# Refining a nanobody against an HD domain protein

The target is an HD domain-containing protein from Archaeoglobi, possibly just one domain of it. The site spans loops and adjoining helices, mixing charged, polar and hydrophobic side chains.

Target sequence: MDVPEDVQRLWDKYKLDESVRRHCLTVARVAMKIAENIRKKGHEVDMDAVLKGALLHDIGRAITHDPFQHFIKSAEILRKEGVDEKIVRIAERHFSAGINAEEASKLGLIPKNYMPETLEEKIVSFADNLAMGVREGTFEEFMRRLEEIDRKNPEMRWLTERTRERARKMKEELERLSGLVF

Starting nanobody: DVQLVESGGGLVQPGGSLRLSCVASGFKLSLPLMGWVRQAPGKGLEWVSDIDVFGDTYYADSVKGRFAISRDNAKNTLYLQMNRLKPEDTAVYYCARHSGRSKYTGKIIVYIAGQGTQVTVSS

The two are predicted to dock like this:
């Protein structure tokens, strides 16, 4: 997969680790496959936004490794750099299956909506859930990851139960639109 | 009402061990990125270690393999086990909610920290 020059420039500027770049490439491959199949079924998909949103979604990892900060920091970086707001929101809303404002408040985050809402936002968020580091994984593997999180930190169960429900609905929606099975 | 209270510091010989504790009140320390930063005399803050919401742990290269971070959610307490201590580990150690170390700037943003506990490694 060829990386657009503007994406490569940002990766280099922020010294994004090679492992994170490879992860973003994996997410982009999965997201573009989903997006192309949705487009083949007659739905409009902004392919440039999906590609760049996926490639840039984790740029915040250059400045934090906090799982609950990295998507916020990605959006901050991209806005500062003047990236199209559609792409910025893809990165901002990519984490897990979404976090609403009430949940953000309980987690001590800036209390705003981080739920994927557009088709492009959902595609990238879901593709990120399927990516197991630099490998394309399965929906079952993602669900097992959530169970491991619950085991390591039972205080998360209130959120991970919501994540499971949201992820299942997103899986069903994207399967219907794309004809793929996840 | 948010508070972090560190303890467990002290004087120890090179090669010795200490276990630091940090009790949090006013919030659940298992939810944010929590960790340890330290400040040697006359120097800036240095990142030491973190544990995130998923239980994944992170270490500065200078302490990797010697220090182990953990937490006890029931006690709302964070720990740092420090083994094979060296004179260069001498510092005030702070329990902190922070951003993790930026690979871009090399800096740490500390949101909340305790009063610190002194660790001195000396013959």
């Amino acid at each position: 997969m060829d990386v657009p020059e503007d994406v490569q420039r940002l990766w280099d500027k922020y010294k994004l680790d090679e492992s994170v770049r490879r992860h973003c490439l994996t997410v982009a491959r999965v997201a573009m496959k989903i997006a192309e199949n949705i487009r083949k079924k007659g739905h409009e998909v902004d392919m440039d936004a999906v590609l760049k949103g996926a490639l840039l979604h984790d740029i915040g990892r250059a400045i934090t490794h906090d799982p609950f900060q990295h998507f916020i920091k990605s959006a901050e970086i991209l806005r500062k750099e003047g990236v199209d707001e559609k792409i910025v929101r893809i990165a901002e809303r990519h984490f897990s299956a979404g976090i609403n404002a009430e949940e953000a408040s309980k987690l001590g985050l800036i209390p705003k909506n981080y739920m994927p809402e557009t088709l492009e936002e959902k595609i990238v968020s879901f593709a990120d859930n399927l990516a197991m580091g630099v490998r394309e994984g399965t929906f079952e593997e993602f669900m097992r990851r959530l169970e491991e999180i619950d085991r390591k930190n039972p205080e998360m169960r209130w959120l991970t139960e919501r994540t499971r429900e949201r992820a299942r609905k997103m899986k069903e929606e994207l399967e219907r639109l794309s004809g793929l099975v996840f | 009402d948010v508070q972090l209270v560190e303890s467990g510091g002290g004087l120890v010989q090179p090669g010795g061990s200490l276990r630091l504790s940090c009790v949090a009140s006013g919030f659940k320390l298992s939810l944010p990125l929590m960790g340890w930063v330290r400040q040697a005399p006359g120097k800036g803050l240095e990142w030491v270690s973190d544990i995130d919401v998923f239980g994944d742990t992170y270490y500065a290269d200078s302490v990797k393999g010697r220090f182990a971070i953990s937490r006890d959610n029931a006690k709302n307490t964070l720990y740092l086990q420090m083994n094979r201590l060296k004179p260069e580990d001498t510092a005030v150690y702070y329990c902190a909610r922070h951003s993790g170390r930026s690979k871009y700037t090399g800096k740490i943003i500390v949101y909340i920290a305790g009063q610190g506990t002194q660790v001195t490694v000396s013959s």

All structures and outcomes here are computed rather than measured, so experiments might disagree. Numbering runs sequentially along each chain, not by an antibody scheme. Each mutant is built from and compared with the parent, the best design so far, and all swaps are in the nanobody.

## 1. P32K

Pro32, in the first binding loop (CDR1), has no lasting contact with the target. With lysine, predicted affinity rises sharply, and this mutant becomes the parent.

Lys32 only grazes target Leu107 and Gly108. Binder Asp50 and Phe54 gain packing against target His65 and Phe68 respectively, while binder Val53 leaves target Pro67 and Met156. Removing proline's backbone constraint may let the loops settle better.

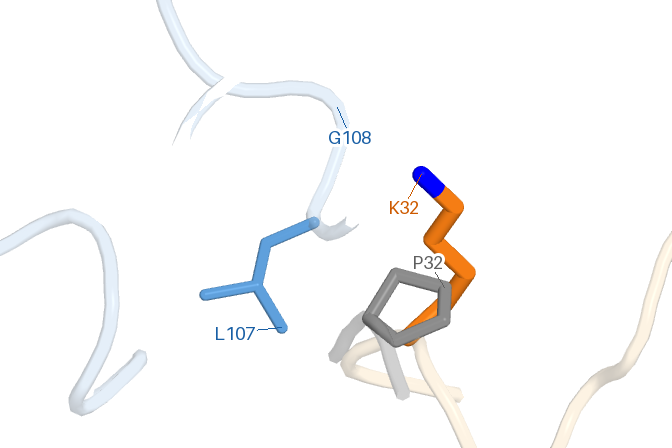
P32K near target Leu107 and Gly108, with the old side chain gray, the new one orange and target residues blue. Dashes in these pictures mark polar contacts in a single prediction; the description keeps to bonds found in a majority of the models.

## 2. L31M

Leu31 brushes target Glu155 and Met156. Methionine leaves predicted affinity about level, so the parent stays. The flexible side chain rests more fully against both residues, but added contact does not always bring a benefit.

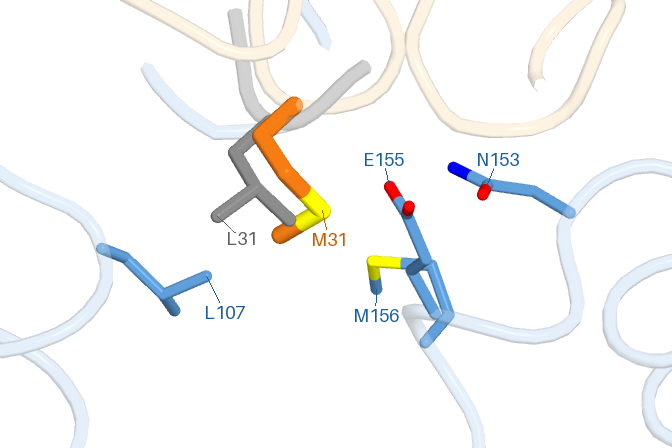
L31M with target Leu107, Asn153, Glu155 and Met156.

## 3. D56R

Asp56, in CDR2, forms a salt bridge with target Arg145. Reversing its charge makes little difference to predicted affinity, and the swap is not kept.

Arg56 loses the bridge and sits near the like-charged target Arg61. Contacts shift elsewhere and may compensate, with binder Leu31 now packing against target Met156.

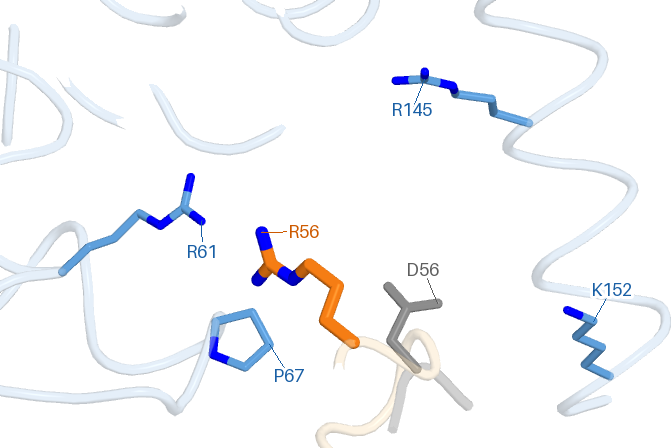
D56R with target Arg61, Pro67, Arg145 and Lys152.

## 4. D52Y

Asp52 lies against target Pro67. The tyrosine mutant is predicted to bind far more weakly and is dropped. It has no reliable modelled placement, so crowding by the large ring is only a guess.

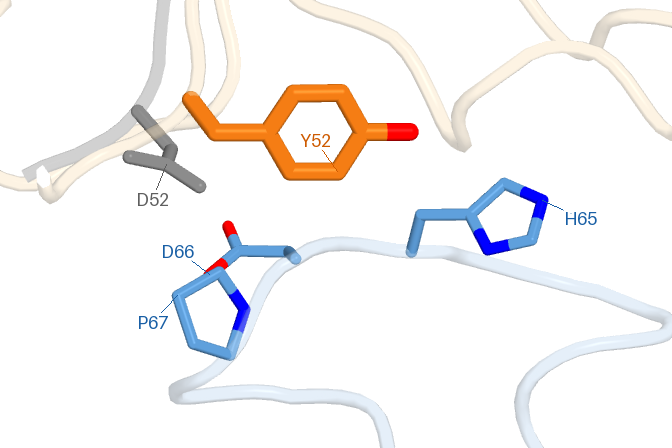
D52Y with target His65, Asp66 and Pro67.

## 5. D50L

Asp50 both packs against and hydrogen-bonds to target His65. Predicted affinity falls with leucine, so aspartate stays.

Leu50 still touches the histidine, but its side chain cannot hydrogen-bond, and binder Trp47 loses its contact there. Target His65 seems to favor a polar partner at this spot.

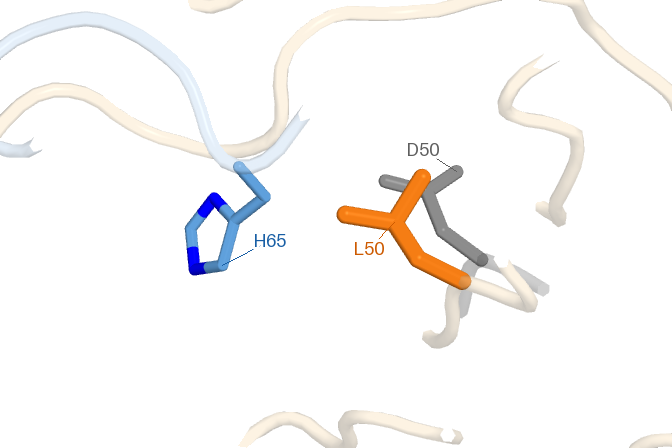
D50L beside target His65.

## 6. S30H

Ser30, in CDR1, hydrogen-bonds to target Glu155 and, through its backbone, to target Asn153. Histidine brings a steep fall in predicted affinity and is discarded.

His30 lies against both residues and still bonds to the glutamate, but the backbone bond is gone. The bulkier ring may hold the loop out of position.

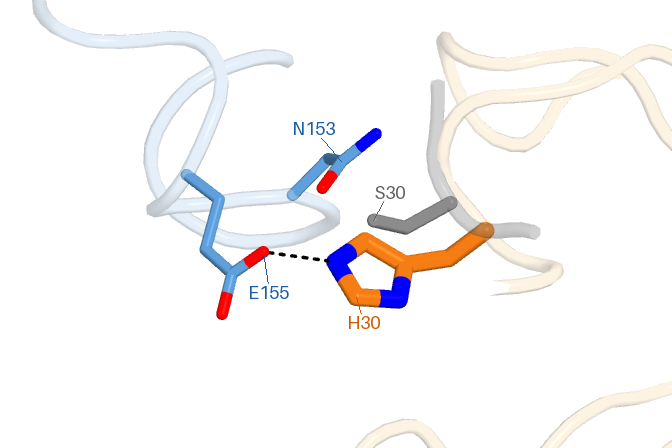
S30H with target Asn153 and Glu155.

## 7. R101M

Arg101, in CDR3, skims target Ile63, Thr64 and His65. The methionine mutant is predicted to bind about as tightly as the parent, which stays. Met101 gains a backbone hydrogen bond to target His65, and the positive charge appears dispensable.

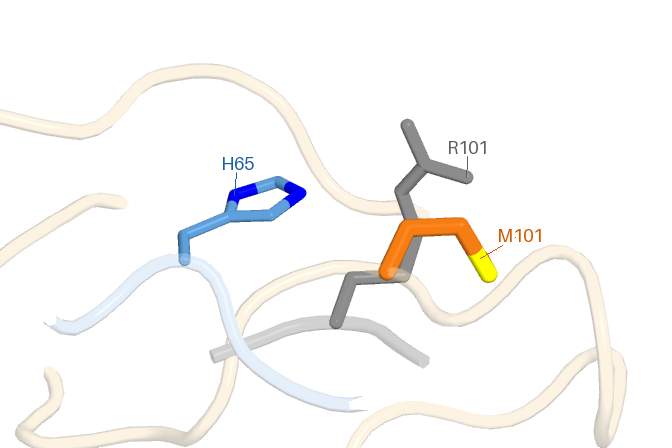
R101M beside target His65.

## 8. G100H

Neighboring Gly100 also lightly touches target Ile63, Thr64 and His65. With histidine, predicted affinity falls, and glycine is retained.

His100 packs against target Ile63, Thr64 and Lys73, but binder Leu33 and Asp50 stop packing against target His65. The new contacts apparently cost more useful ones.

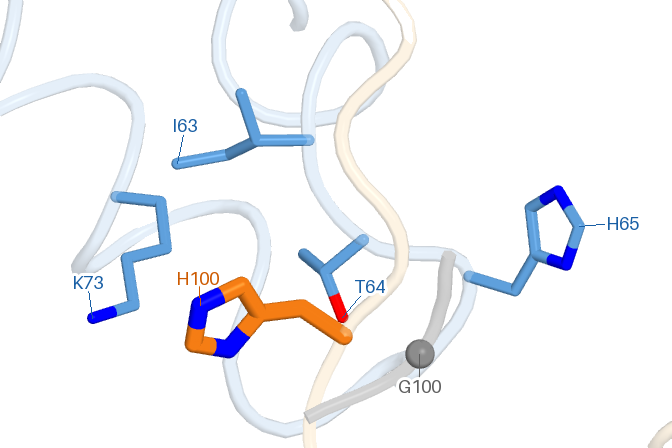
G100H with target Ile63, Thr64, His65 and Lys73.

## 9. Y58V

Tyr58, at the end of CDR2, rests against target His65. The valine mutant is predicted to bind more tightly and becomes the parent, carrying P32K with it.

Val58 keeps the contact, and binder Ser99 and Arg101 gain backbone hydrogen bonds to the same histidine, although binder Asn73 loses its bond to target Asn153. A smaller side chain may let the target loop sit closer to CDR3.

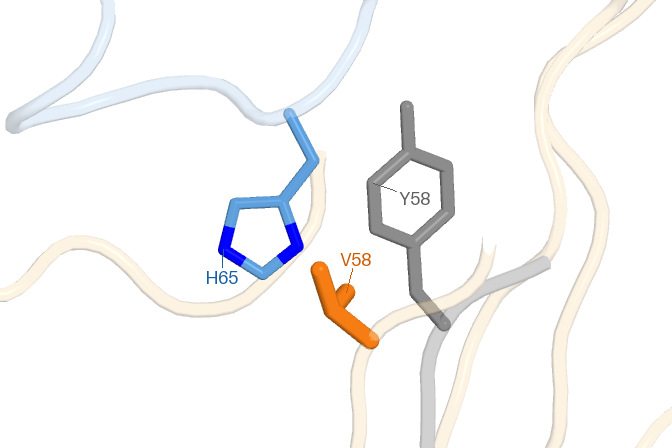
Y58V beside target His65.

## 10. Y104N

Tyr104, in CDR3, lies across target Lys13, Tyr14 and Ile63. Predicted affinity falls sharply with asparagine, and the parent stands.

Asn104 instead touches target Asp17 and hydrogen-bonds to the backbone of target Lys15, while packing around target His65 thins. A small polar group probably cannot replace the ring's broad surface.

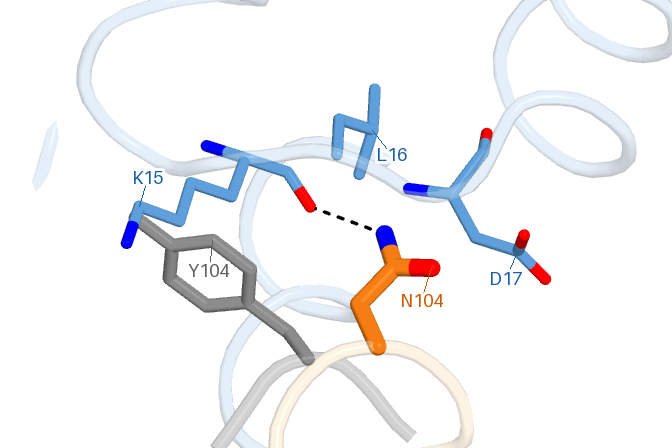
Y104N with target Lys15, Leu16 and Asp17, the old binder overlaid on the new pose.

## 11. G100Q

In the current parent, Gly100 just grazes target His65. The glutamine mutant is predicted to bind much more weakly and is set aside.

Gln100 reaches target Thr64, but binder Ser99 and Arg101 lose their backbone bonds to target His65. Making room for a side chain seems to disturb the loop's fit.

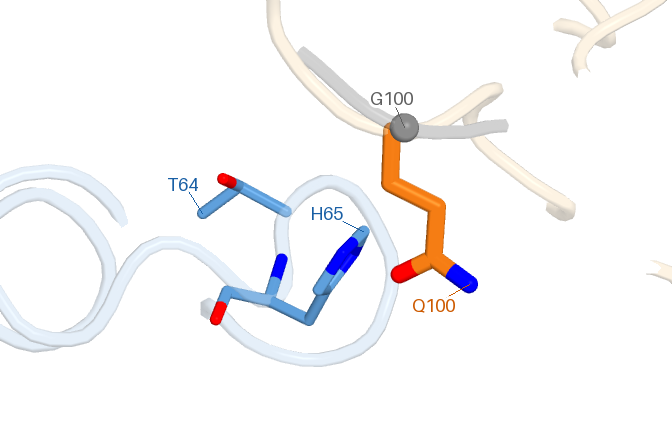
G100Q with target Thr64 and His65.

## 12. Y104G

This swap removes the side chain that covers target Lys13, Tyr14 and Ile63. Predicted affinity falls a long way, so tyrosine stays.

Gly104 makes a backbone hydrogen bond to target Asp17, but the ring's contacts vanish, and binder Leu33 and Trp47 come off target His65. The ring may therefore help orient the whole nanobody.

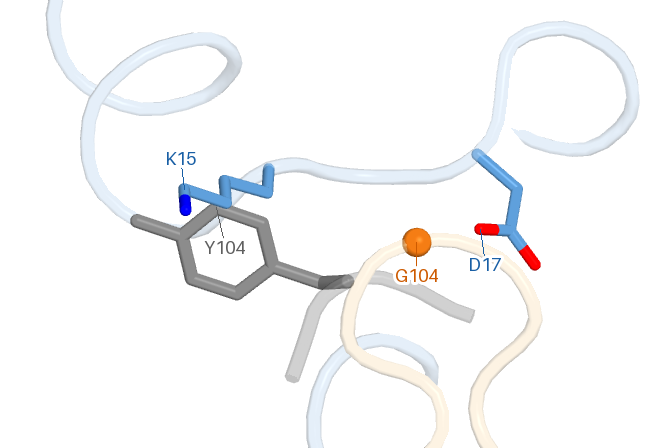
Y104G with target Lys15 and Asp17, the old binder overlaid on the new pose.

## 13. S30D and S99K

Binder Ser30 hydrogen-bonds to target Asn153 and Glu155, while binder Ser99 bonds through its backbone to target Thr64 and His65. The double mutant is predicted to bind far more weakly, and neither swap is kept.

Its modelled position is too uncertain to read contacts from. Aspartate might repel target Glu155, or lysine might crowd CDR3, but their effects cannot be separated.

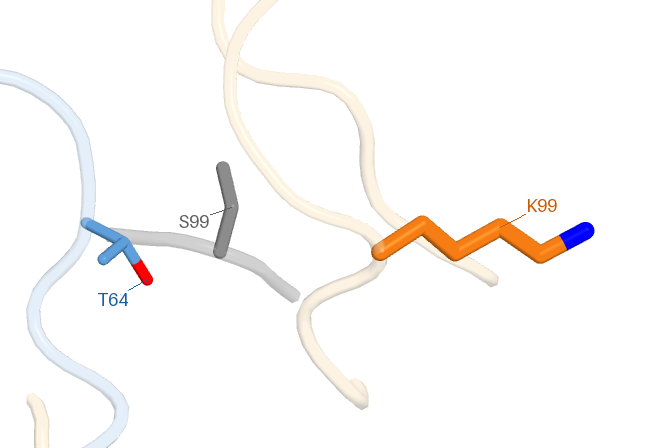
S99K beside target Thr64, the mutant overlaid on the parent's pose.

## 14. S99T

Here Ser99, with its backbone bonds to target Thr64 and His65, changes alone. Predicted affinity holds roughly steady, and the parent remains. Thr99 preserves both bonds, suggesting there is room for an extra methyl group but little use for it.

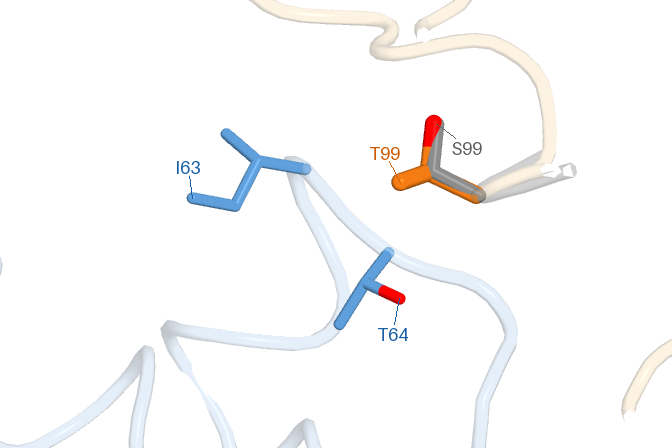
S99T with target Ile63 and Thr64.

## 15. G100I

Gly100, in glancing contact with target His65, now becomes a branched hydrophobic residue. Predicted affinity falls steeply, and the swap is dropped.

Ile100 packs against the histidine, while binder Trp47 and Asp50 cease to. Aromatic, polar and aliphatic replacements all fare worse, which suggests that glycine's small size or backbone freedom is what matters.

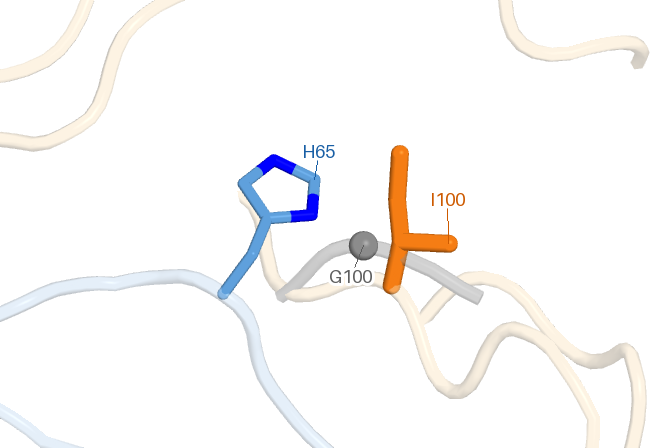
G100I beside target His65.

## 16. Y104W

A larger aromatic residue replaces Tyr104, which contacts target Lys13, Tyr14 and Ile63. The mutant is predicted to bind more weakly and is not kept, though it suffers less than the asparagine and glycine mutants.

Trp104 retains target Tyr14 and Ile63 but loses Lys13. An aromatic face seems to preserve part of the fit, with tyrosine's shape matching better.

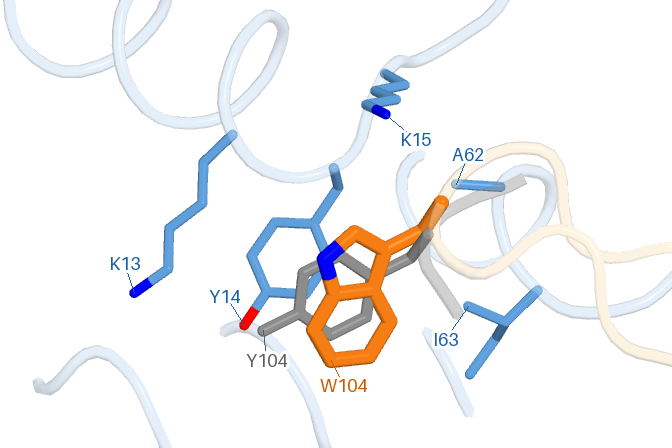
Y104W with target Lys13, Tyr14, Lys15, Ala62 and Ile63.

## 17. F54H

Phe54, in CDR2, nestles among target Pro67, Phe68, Phe95 and Ile149. Histidine causes a large fall in predicted affinity, so phenylalanine stays. No dependable pose emerges, but a smaller, polar ring is plausibly a poor match for this hydrophobic patch.

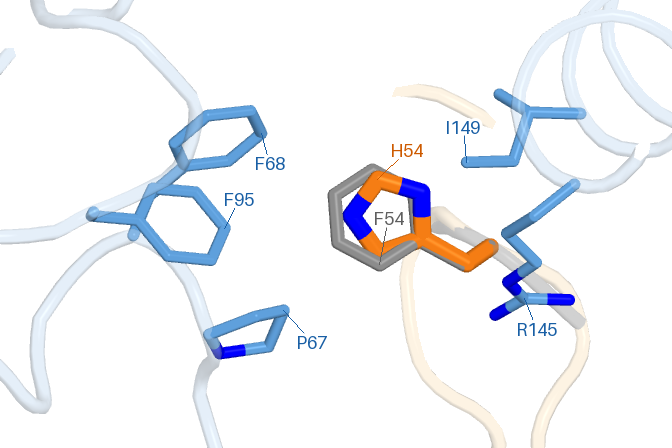
F54H with target Pro67, Phe68, Phe95, Arg145 and Ile149, the mutant overlaid on the parent's pose.

## 18. G55T and R101P

Binder Gly55 has no persistent target contact, and binder Arg101 makes a backbone hydrogen bond to target His65. With both swaps, predicted affinity rises, and the pair is kept.

Thr55 now meets target Lys152, and Pro101 trades the hydrogen bond for packing against target His65. Binder Asn73 regains its bond to target Asn153, while binder Tyr104 leaves target Ile63. Added contact or a stiffer CDR3 could explain the gain, but neither swap is tested alone.

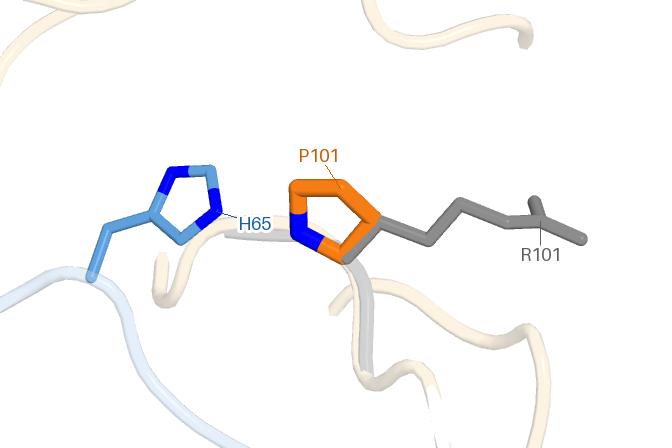
R101P beside target His65.

## What the target wants from a binder

The best design carries P32K, G55T, Y58V and R101P. It is predicted to bind far more tightly than the start, and its interface is modelled with confidence.

Final nanobody: DVQLVESGGGLVQPGGSLRLSCVASGFKLSLKLMGWVRQAPGKGLEWVSDIDVFTDTVYADSVKGRFAISRDNAKNTLYLQMNRLKPEDTAVYYCARHSGPSKYTGKIIVYIAGQGTQVTVSS

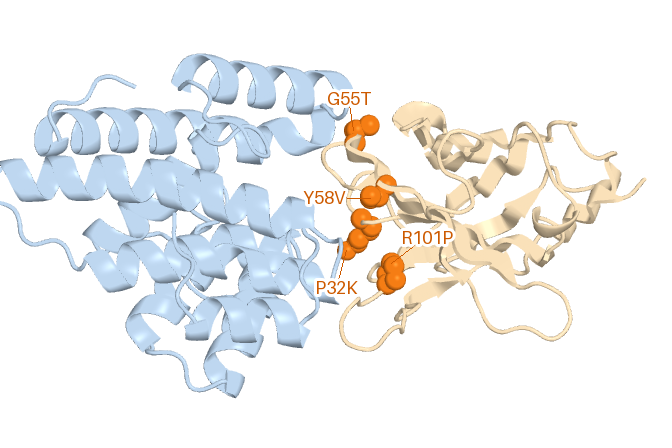
The final complex, with the target pale blue, the binder pale orange and side chains that differ from the start as orange spheres.

The predictions favor two aromatic anchors on the binder: phenylalanine at 54, against target Pro67, Phe68, Phe95 and Ile149, and tyrosine at 104, against target Lys13 and Tyr14.

They also favor a close fit around target His65. On the binder, this involves packing from Leu33 and Trp47, a hydrogen-bonding aspartate at 50, backbone bonds from serine or threonine at 99, and glycine at 100. Elsewhere, a small polar serine at binder position 30 suits target Asn153 and Glu155.

The predicted gains come from binder positions around these contacts: lysine over proline at 32, valine over tyrosine at 58, and Thr55 together with Pro101. The salt bridge at binder position 56 appears optional.

The predictions disfavor bulky rings at binder positions 30 and 52, leucine at 50, histidine at 54, and every replacement tried at 100 and 104. A new contact is best judged alongside the existing ones it displaces.